User: What surface of the target does this binder cover? The target is a KTSC domain-containing protein from Bacillaceae, and the binder is an antibody Fv.

Target: METVELNHGKLSYIEYDETNRHLHVHFKNGEYVIYYEVYKLDYVGFLSTKNYTEFFEERIEPRYPSRTIS

Starting binder: VH: EVQLVQSGAEVKKPGASVKVSCKASGYGFTKYYFHWVRQAPGQGLEWIGGIYLRLGSTKYRQKFQGRVTMTADTSTSTVYMELSSLRSEDTAVYYCAREVRYERNGFDVNNIAVWGQGTLVTVSS VL: DVQVTQSPSSLSASVGDRVTITCRSSQSVPPLDRRNKLSWYLHKPGKAPQLLIYEISNRLSGVPDRFSGSGSGTDFTLTISSLQPEDFATYYCMQSYGRIATFGQGTKVEIK

This is the structural model for those sequences.
Amino acid sequence: METVELNHGKLSYIEYDETNRHLHVHFKNGEYVIYYEVYKLDYVGFLSTKNYTEFFEERIEPRYPSRTIS
Amino acid sequence: EVQLVQSGAEVKKPGASVKVSCKASGYGFTKYYFHWVRQAPGQGLEWIGGIYLRLGSTKYRQKFQGRVTMTADTSTSTVYMELSSLRSEDTAVYYCAREVRYERNGFDVNNIAVWGQGTLVTVSS
Amino acid sequence: DVQVTQSPSSLSASVGDRVTITCRSSQSVPPLDRRNKLSWYLHKPGKAPQLLIYEISNRLSGVPDRFSGSGSGTDFTLTISSLQPEDFATYYCMQSYGRIATFGQGTKVEIK
């Protein structure tokens, strides 16, 4: 599981567990949320976007079930 | 307990702007999604938009796009809604509201569940 | 934007009646790829709206079990199995999709 620094808007970094399809999202305020069932194509799209916050808001957050860890 | 306390009633002329404030109590202000909803006399509830502090973003209903601006002041835990180019049909009670995170079967569920007391805005010539 | 239509606009009923309010959305919410955010609110004069039902059928804590929600696709219902005097209010469904929320026009429930 590789750490990818975003440092954009409120997003700090992410990690994608491809085997289980979990996207770990860490916010600059210390909040940590796991998004479940995230397709690899959406993860690759997230890494390739010009605007991380916009992609997250439109393609990840509303689409996938989640659990706030902290 | 979270409370949302809104600014007082406003009377405006057509073409003016109004800025309504909504002060949130409690901790974790920057983690929350806030919404603005209005009710005109004799009408139902109408969602205007939201400011999503966790994401640093806003979303507006299309009919208000270009006339509404939602902002926040983290130091005072206050969200604002400014509506410009007012018309008589903008006369309404304006509510701020906040999502509450609820857990169901290990997953987050977010619902608009905490509401301010409302702010009457009257637009008359 | 999603359009949401409620029916009826108003109704009169007696204490003890079964009341059904319907809500139709212009856009289907996919079951698994979106958190289904169809909810029901109660609104009484002089008070802020109150959340009753979230995600189609889940009662918020403290909401009496005479309130139930159901539906799928574009069609949803709120049922009050035995109307009580405190249930006279205007009821709204609300659909969220893509973080845009849309209220129905409301259903006023009047006690005979």
């Amino acid at each position: 599981m590789e750490t990818v620094e975003l440092n954009h808007g409120k997003l700090s970094y992410i990690e994608y567990d491809e085997t289980n399809r979990h996207l770990h999202v860490h916010f600059k305020n210390g909040e940590y949320v796991i998004y479940y069932e995230v397709y690899k194509l959406d993860y690759v799209g997230f890494l390739s976007t010009k605007n991380y916050t916009e992609f997250f808001e439109e393609r990840i957050e509303p689409r996938y079930p989640s659990r706030t860890i902290s | 307990e979270v409370q949302l306390v809104q600014s007082g009633a406003e009377v405006k002329k057509p073409g003016a702007s109004v800025k309504v404030s909504c002060k949130a109590s409690g901790y974790g202000f920057t983690k929350y999604y806030f919404h603005w909803v209005r009710q005109a006399p004799g009408q139902g509830l109408e969602w205007i938009g939201g400011i999503y502090l966790r994401l640093g973003s806003t979303k507006y209903r299309q009919k208000f796009q270009g006339r509404v601006t939602m902002t926040a002041d983290t130091s005072t835990s206050t969200v604002y809604m400014e509506l410009s180019s007012l018309r008589s049909e903008d006369t309404a009670v304006y509510y701020c509201a906040r999502e509450v995170r609820y857990e169901r079967n290990g997953f987050d569920v977010n619902n608009i569940a905490v509401w301010g007391q409302g702010t009457l805005v009257t637009v008359s010539s | 934007d999603v359009q949401v239509t409620q029916s009826p606009s108003s109704l009169s009923a007696s204490v003890g009646d079964r009341v059904t309010i319907t809500c139709r959305s212009s856009q289907s919410v996919p079951p698994l790829d979106r958190r289904n955010k169809l909810s029901w609110y109660l609104h009484k004069p002089g008070k802020a709206p109150q959340l009753l039902i979230y995600e189609i059928s889940n009662r918020l804590s403290g909401v009496p079990d005479r309130f139930s929600g159901s539906g799928s696709g574009t069609d949803f219902t709120l049922t009050i199995s035995s109307l009580q005097p405190e249930d006279f209010a205007t009821y709204y469904c609300m659909q969220s999709y893509g973080r845009i929320a849309t209220f129905g026009q409301g259903t006023k429930v009047e006690i005979k």

Advisor: It covers a glutamate-rich helical stretch and the neighbouring strands and loops. Every structure and effect here is predicted, with no binding measurements involved. HC and LC mark the binder's heavy and light chains, numbered sequentially rather than by an antibody scheme.

User: HC Leu55 rests against target Phe56 and Glu57, and LC Asp33 against target Arg63. Does HC p.Leu55Ile with LC p.Asp33Leu weaken or strengthen the association?

Advisor: Weakens it, by prediction, so the start remains the current lead. No reliable pose emerges, and either the altered branching or the lost charge could be responsible.

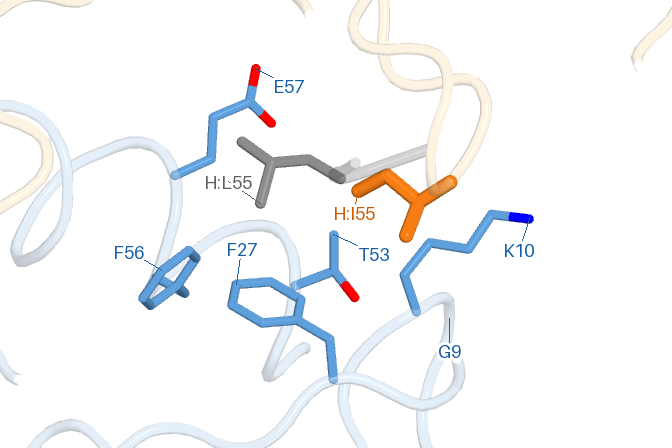
HC p.Leu55Ile overlaid on the earlier pose near target Phe27, Phe56 and Glu57, with the old side chain gray, the new orange and target residues blue. These views use one predicted model apiece and draw its polar contacts as dashes; some don't hold up in repeat predictions, and the text doesn't count them.

User: HC Tyr33 touches and hydrogen-bonds to target Glu61, while HC Thr58 has no stable contact. Would HC p.Tyr33Arg with HC p.Thr58Ile hurt how the binder sticks?

Advisor: No real effect is predicted, and neither change is kept. HC Arg33 forms a salt bridge to Glu61, perhaps an even trade for the hydrogen bond, and HC Ile58 stays unengaged.

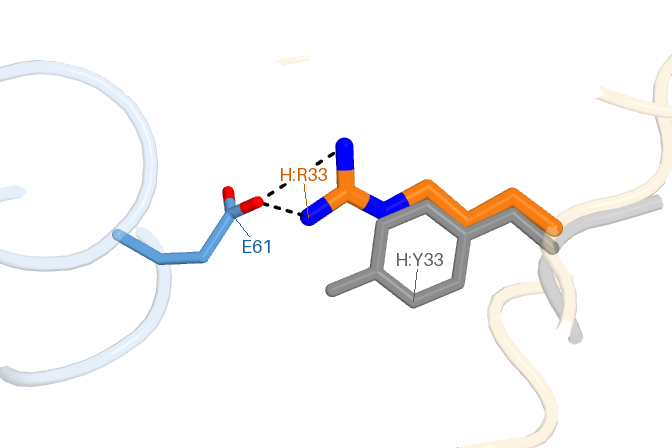
HC p.Tyr33Arg beside target Glu61.

User: LC Leu32 only grazes target Arg63. In which direction does LC p.Leu32Arg push binding?

Advisor: Downward, in the prediction. The candidate's placement is uncertain, but another positive charge near Arg63 may be unwelcome.

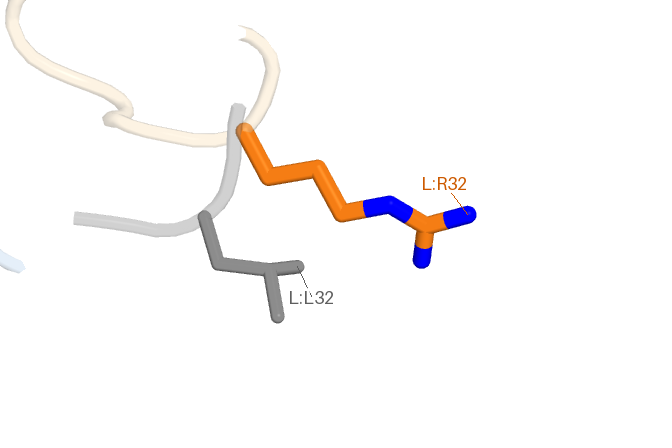
LC p.Leu32Arg overlaid on the earlier pose, with no target residue close enough to draw.

User: Rate HC p.Leu55Trp, which replaces the leucine lying against target Phe56 and Glu57.

Advisor: Harmful, most likely. The model gives no dependable pose; the bulky indole may not fit where leucine does.

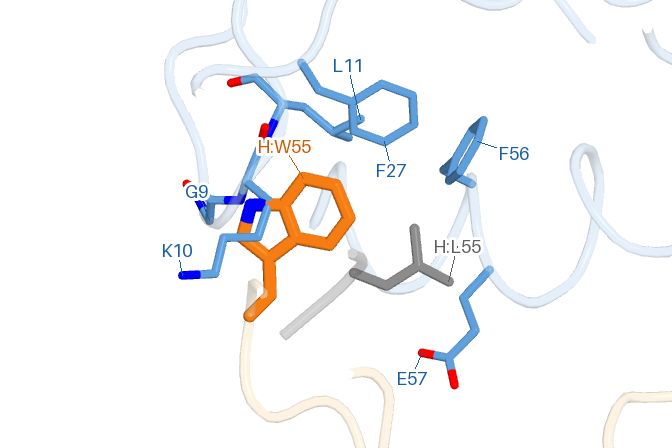
HC p.Leu55Trp overlaid on the earlier pose near target Leu11, Phe27, Phe56 and Glu57.

User: LC Arg34 shares a backbone hydrogen bond with target Arg63, and LC Arg35 brushes target Glu61, Pro62 and Tyr64. Is LC p.Arg34Tyr with LC p.Arg35Tyr harmful or helpful?

Advisor: Harmful, the prediction suggests. The new contacts are unresolved, though removing two positive charges could reduce attraction to the acidic helix.

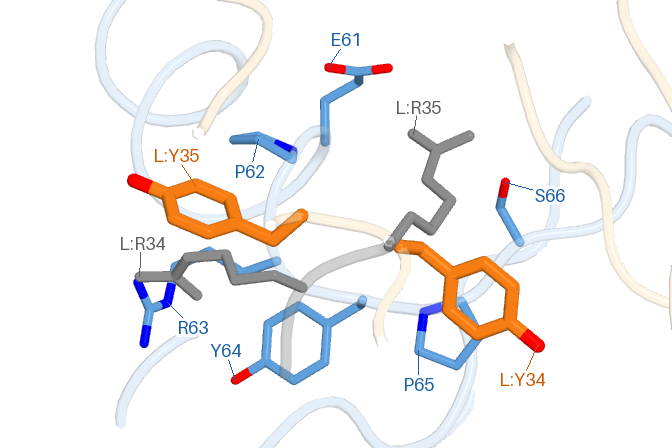
LC p.Arg34Tyr and LC p.Arg35Tyr beside target Glu61 through Ser66.

User: HC Arg54 lies against target Phe27 and forms salt bridges with target Glu31 and Glu61; LC Asp33 touches target Arg63. Does HC p.Arg54Val with LC p.Asp33Tyr weaken or strengthen the association?

Advisor: Weakens it, as modelled, leaving no trustworthy pose. Valine cannot make those salt bridges, a plausible cause, although the LC change may contribute.

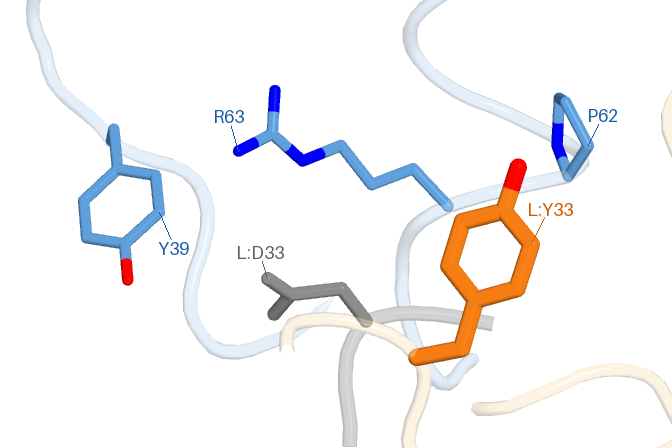
LC p.Asp33Tyr overlaid on the earlier pose near target Tyr39, Pro62 and Arg63.

User: HC Ser57 hydrogen-bonds to target Glu57, and LC Leu32 skims target Arg63. Would HC p.Ser57Thr with LC p.Leu32Gln hurt binding?

Advisor: No, it is predicted to help, and this candidate becomes the current lead. HC Thr57 keeps the bond and also presses against Glu57, probably through its extra methyl, while LC Gln32 remains peripheral. HC Tyr52 takes over from HC Tyr33 in hydrogen-bonding target Glu61, and LC Arg34 loses its backbone bond. Neither change can take sole credit.

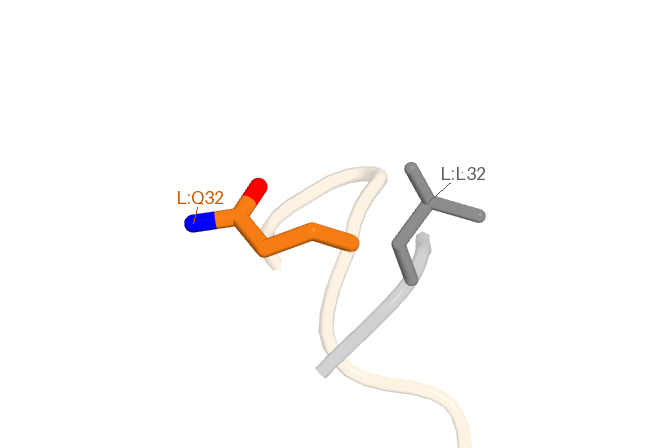
LC p.Leu32Gln, with no target residue close enough to draw.

User: In the current lead, HC Leu55 still sits against target Phe56 and Glu57. In which direction does HC p.Leu55Trp push binding here?

Advisor: Sharply downward, by prediction, again without a settled pose. Losing in both backgrounds suggests that the site has too little room for tryptophan.

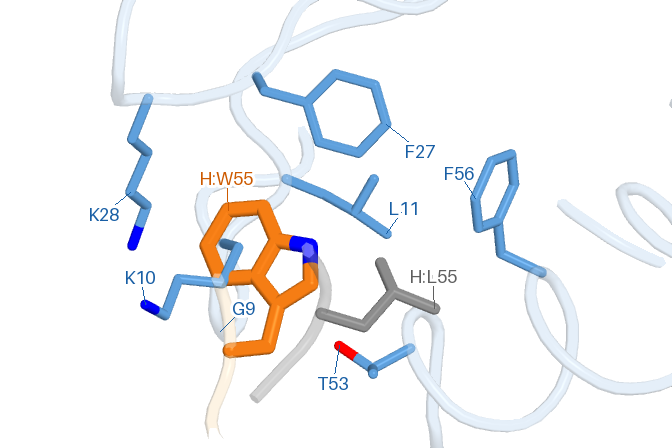
HC p.Leu55Trp overlaid on the earlier pose near target Lys10, Phe27 and Phe56.

User: HC Lys31 leans on target Glu31. Rate HC p.Lys31Arg as a change to binding.

Advisor: Beneficial, the model indicates, and it joins the current lead. Arginine leans on the same glutamate, so the contacts do not explain the gain. Its broader charged group may suit that acidic spot.

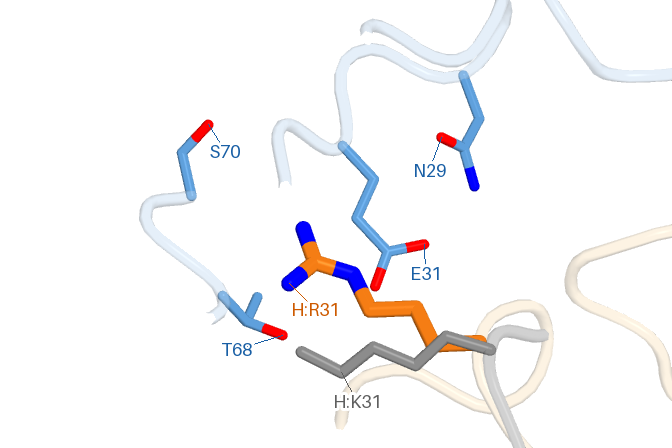
HC p.Lys31Arg near target Asn29, Glu31, Thr68 and Ser70.

User: HC Lys59 forms a salt bridge with target Glu58, and HC Glu103 just reaches target Arg67. Is HC p.Lys59Ala with HC p.Glu103Gln harmful or helpful?

Advisor: Very harmful, as computed. HC Ala59 has no lasting contact, and HC Gln103 only brushes target Arg67 and Thr68. Losing the lysine's bridge is the likelier cause, though it is not isolated, and a new bridge from HC Arg101 to target Glu31 does not compensate.

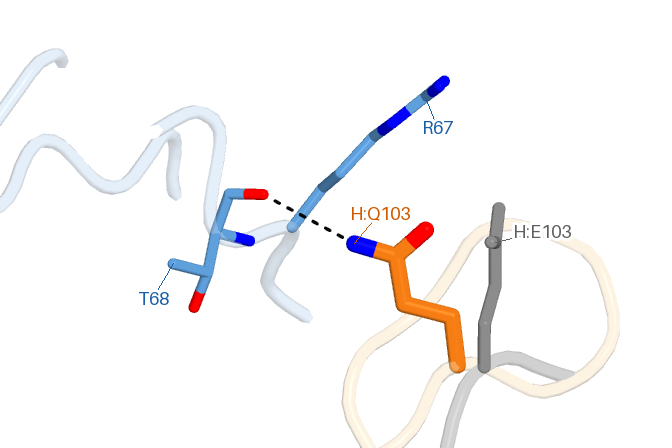
HC p.Glu103Gln beside target Arg67 and Thr68.

User: HC Thr57 touches and hydrogen-bonds to target Glu57, and HC Arg101 rests on target Thr68. Does HC p.Thr57Tyr with HC p.Arg101Leu weaken or strengthen the association?

Advisor: Weakens it greatly, in the prediction. With no reliable pose, I can only infer that tyrosine crowds the helix or that leucine suits the polar strand surface poorly.

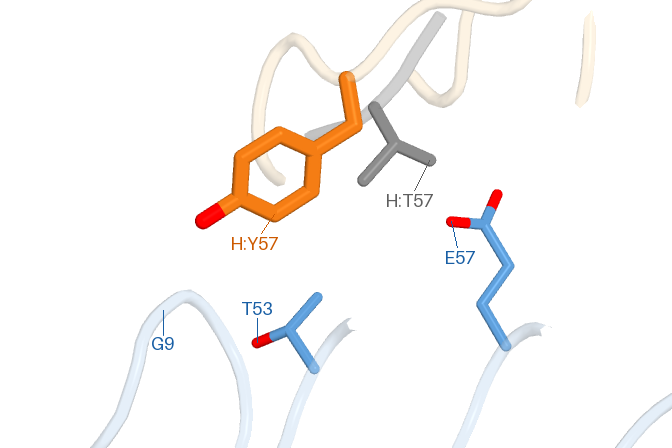
HC p.Thr57Tyr overlaid on the earlier pose near target Gly9, Thr53 and Glu57.

User: HC Tyr52 lies against target Glu61 and hydrogen-bonds to it, while HC Gly56 hardly meets target Lys10. Would HC p.Tyr52Asn with HC p.Gly56Asp hurt binding?

Advisor: No, it is expected to help, and both enter the current lead. HC Asn52 hydrogen-bonds to target Glu57, HC Asp56 settles against Lys10, and HC Arg101 gains a salt bridge to target Glu31. A donor facing glutamate and an acid near lysine both look complementary, but their shares cannot be separated.

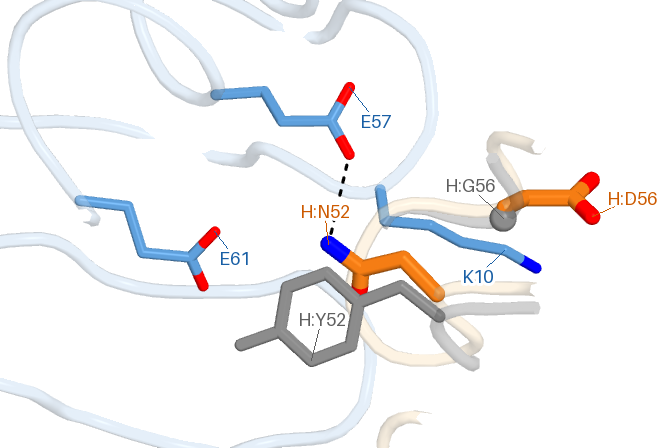
HC p.Tyr52Asn and HC p.Gly56Asp near target Lys10, Glu57 and Glu61.

User: HC Asn52 has that bond to target Glu57, and LC Asp33 now only grazes target Arg63. In which direction does HC p.Asn52Asp with LC p.Asp33Gly push binding?

Advisor: Downward, as modelled. HC Asp52 puts a negative charge beside Glu57, probably trading a hydrogen bond for repulsion. LC Gly33 skims target Pro65 and may loosen its loop. Added contacts from HC Arg54 to target Glu31 and LC Arg35 to target Glu61 do not offset the loss.

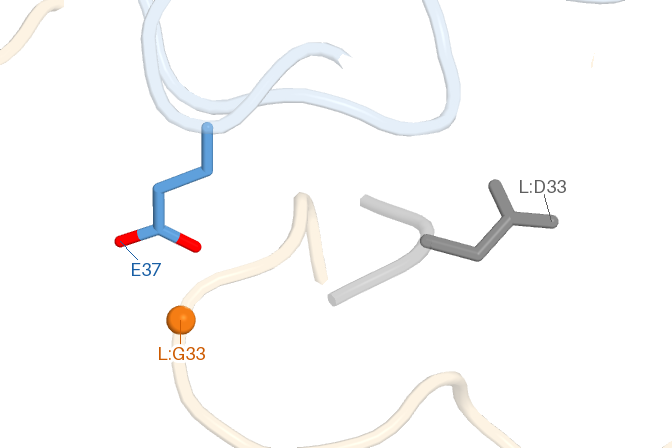
LC p.Asp33Gly near target Glu37, with the old binder overlaid on the new pose.

User: HC Arg54 holds target Phe27, Glu31 and Glu61, and now hydrogen-bonds to target Tyr35; LC Asp33 still grazes target Arg63. Rate HC p.Arg54Gly with LC p.Asp33Ser.

Advisor: Severely harmful, by prediction, with no clear pose. Glycine removes the side chain behind all those interactions, the probable cause. Both candidates lacking this arginine also change LC Asp33, however, so the blame is uncertain.

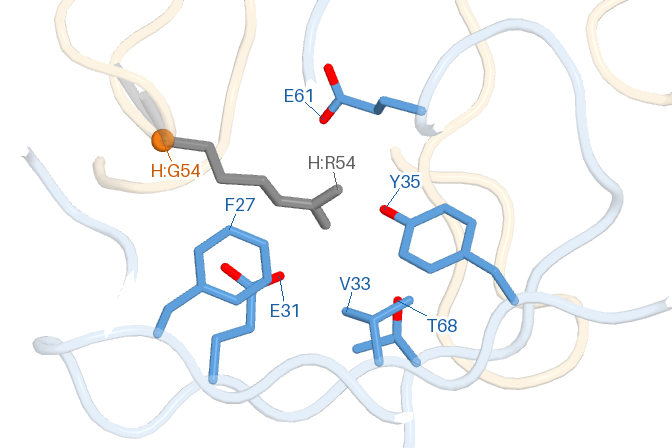
HC p.Arg54Gly overlaid on the earlier pose near target Phe27, Glu31, Tyr35 and Glu61.

User: HC Asn111 has no stable target contact, and LC Gln32 just reaches target Arg63. Is HC p.Asn111Leu with LC p.Gln32Phe harmful or helpful?

Advisor: Helpful, the prediction suggests, and the current lead takes both. Neither new side chain steadily engages the target. HC Lys59 gains contact with target Glu57, while HC Arg101 loses its bridge to target Glu31. These contacts leave the gain unexplained, though an effect on loop shape is possible.

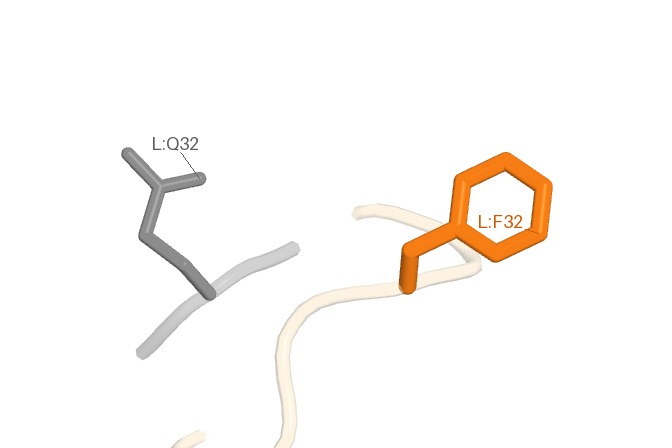
LC p.Gln32Phe, with the old binder overlaid on the new pose and no target residue close enough to draw.

User: Which candidate ranks best overall?

Advisor: That one, predicted to be far better than the start, with a confidently modelled interface. It carries HC p.Lys31Arg, p.Tyr52Asn, p.Gly56Asp, p.Ser57Thr and p.Asn111Leu, plus LC p.Leu32Phe by way of glutamine.

Its sequence: VH: EVQLVQSGAEVKKPGASVKVSCKASGYGFTRYYFHWVRQAPGQGLEWIGGINLRLDTTKYRQKFQGRVTMTADTSTSTVYMELSSLRSEDTAVYYCAREVRYERNGFDVNLIAVWGQGTLVTVSS VL: DVQVTQSPSSLSASVGDRVTITCRSSQSVPPFDRRNKLSWYLHKPGKAPQLLIYEISNRLSGVPDRFSGSGSGTDFTLTISSLQPEDFATYYCMQSYGRIATFGQGTKVEIK

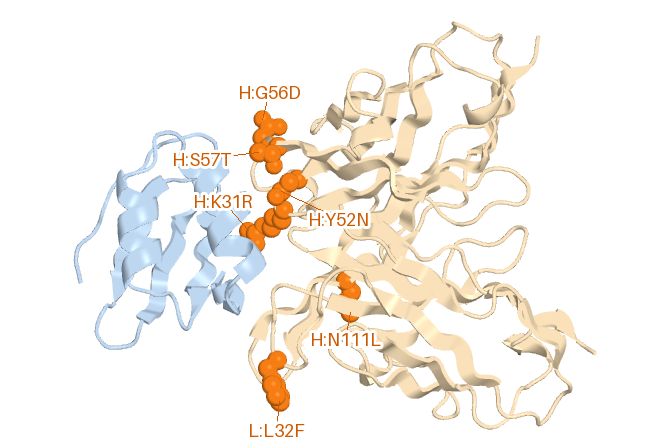
The whole final complex, target pale blue and binder pale orange, with side chains that differ from the start as orange spheres.

User: What does this target want from a binder?

Advisor: The predictions favor positive charges and hydrogen-bond donors facing its glutamates. HC Arg54 bridges target Glu31 and Glu61, HC Lys59 pairs with target Glu58, and LC Arg99 pairs with target Glu61. Arginine outranks lysine at HC position 31. Compact, neutral donors at HC positions 52 and 57 serve target Glu57, while HC Asp56 meets target Lys10.

They also favor a medium-sized hydrophobic residue, HC Leu55, against target Phe27 and Phe56. Alongside, HC Phe107 covers target Tyr36 and Pro65, HC Arg101 rests on target Thr68, and HC Asp108 hydrogen-bonds to target Ser66 and Thr68, though no candidate tests these three individually.

The predictions disfavor tryptophan at HC position 55 and arginine at LC position 32. Less certainly, because the changes come in pairs, they disfavor an acid at HC position 52, a large ring at HC position 57, and giving up HC Arg54, HC Lys59, LC Asp33 or the LC Arg34 and Arg35 pair.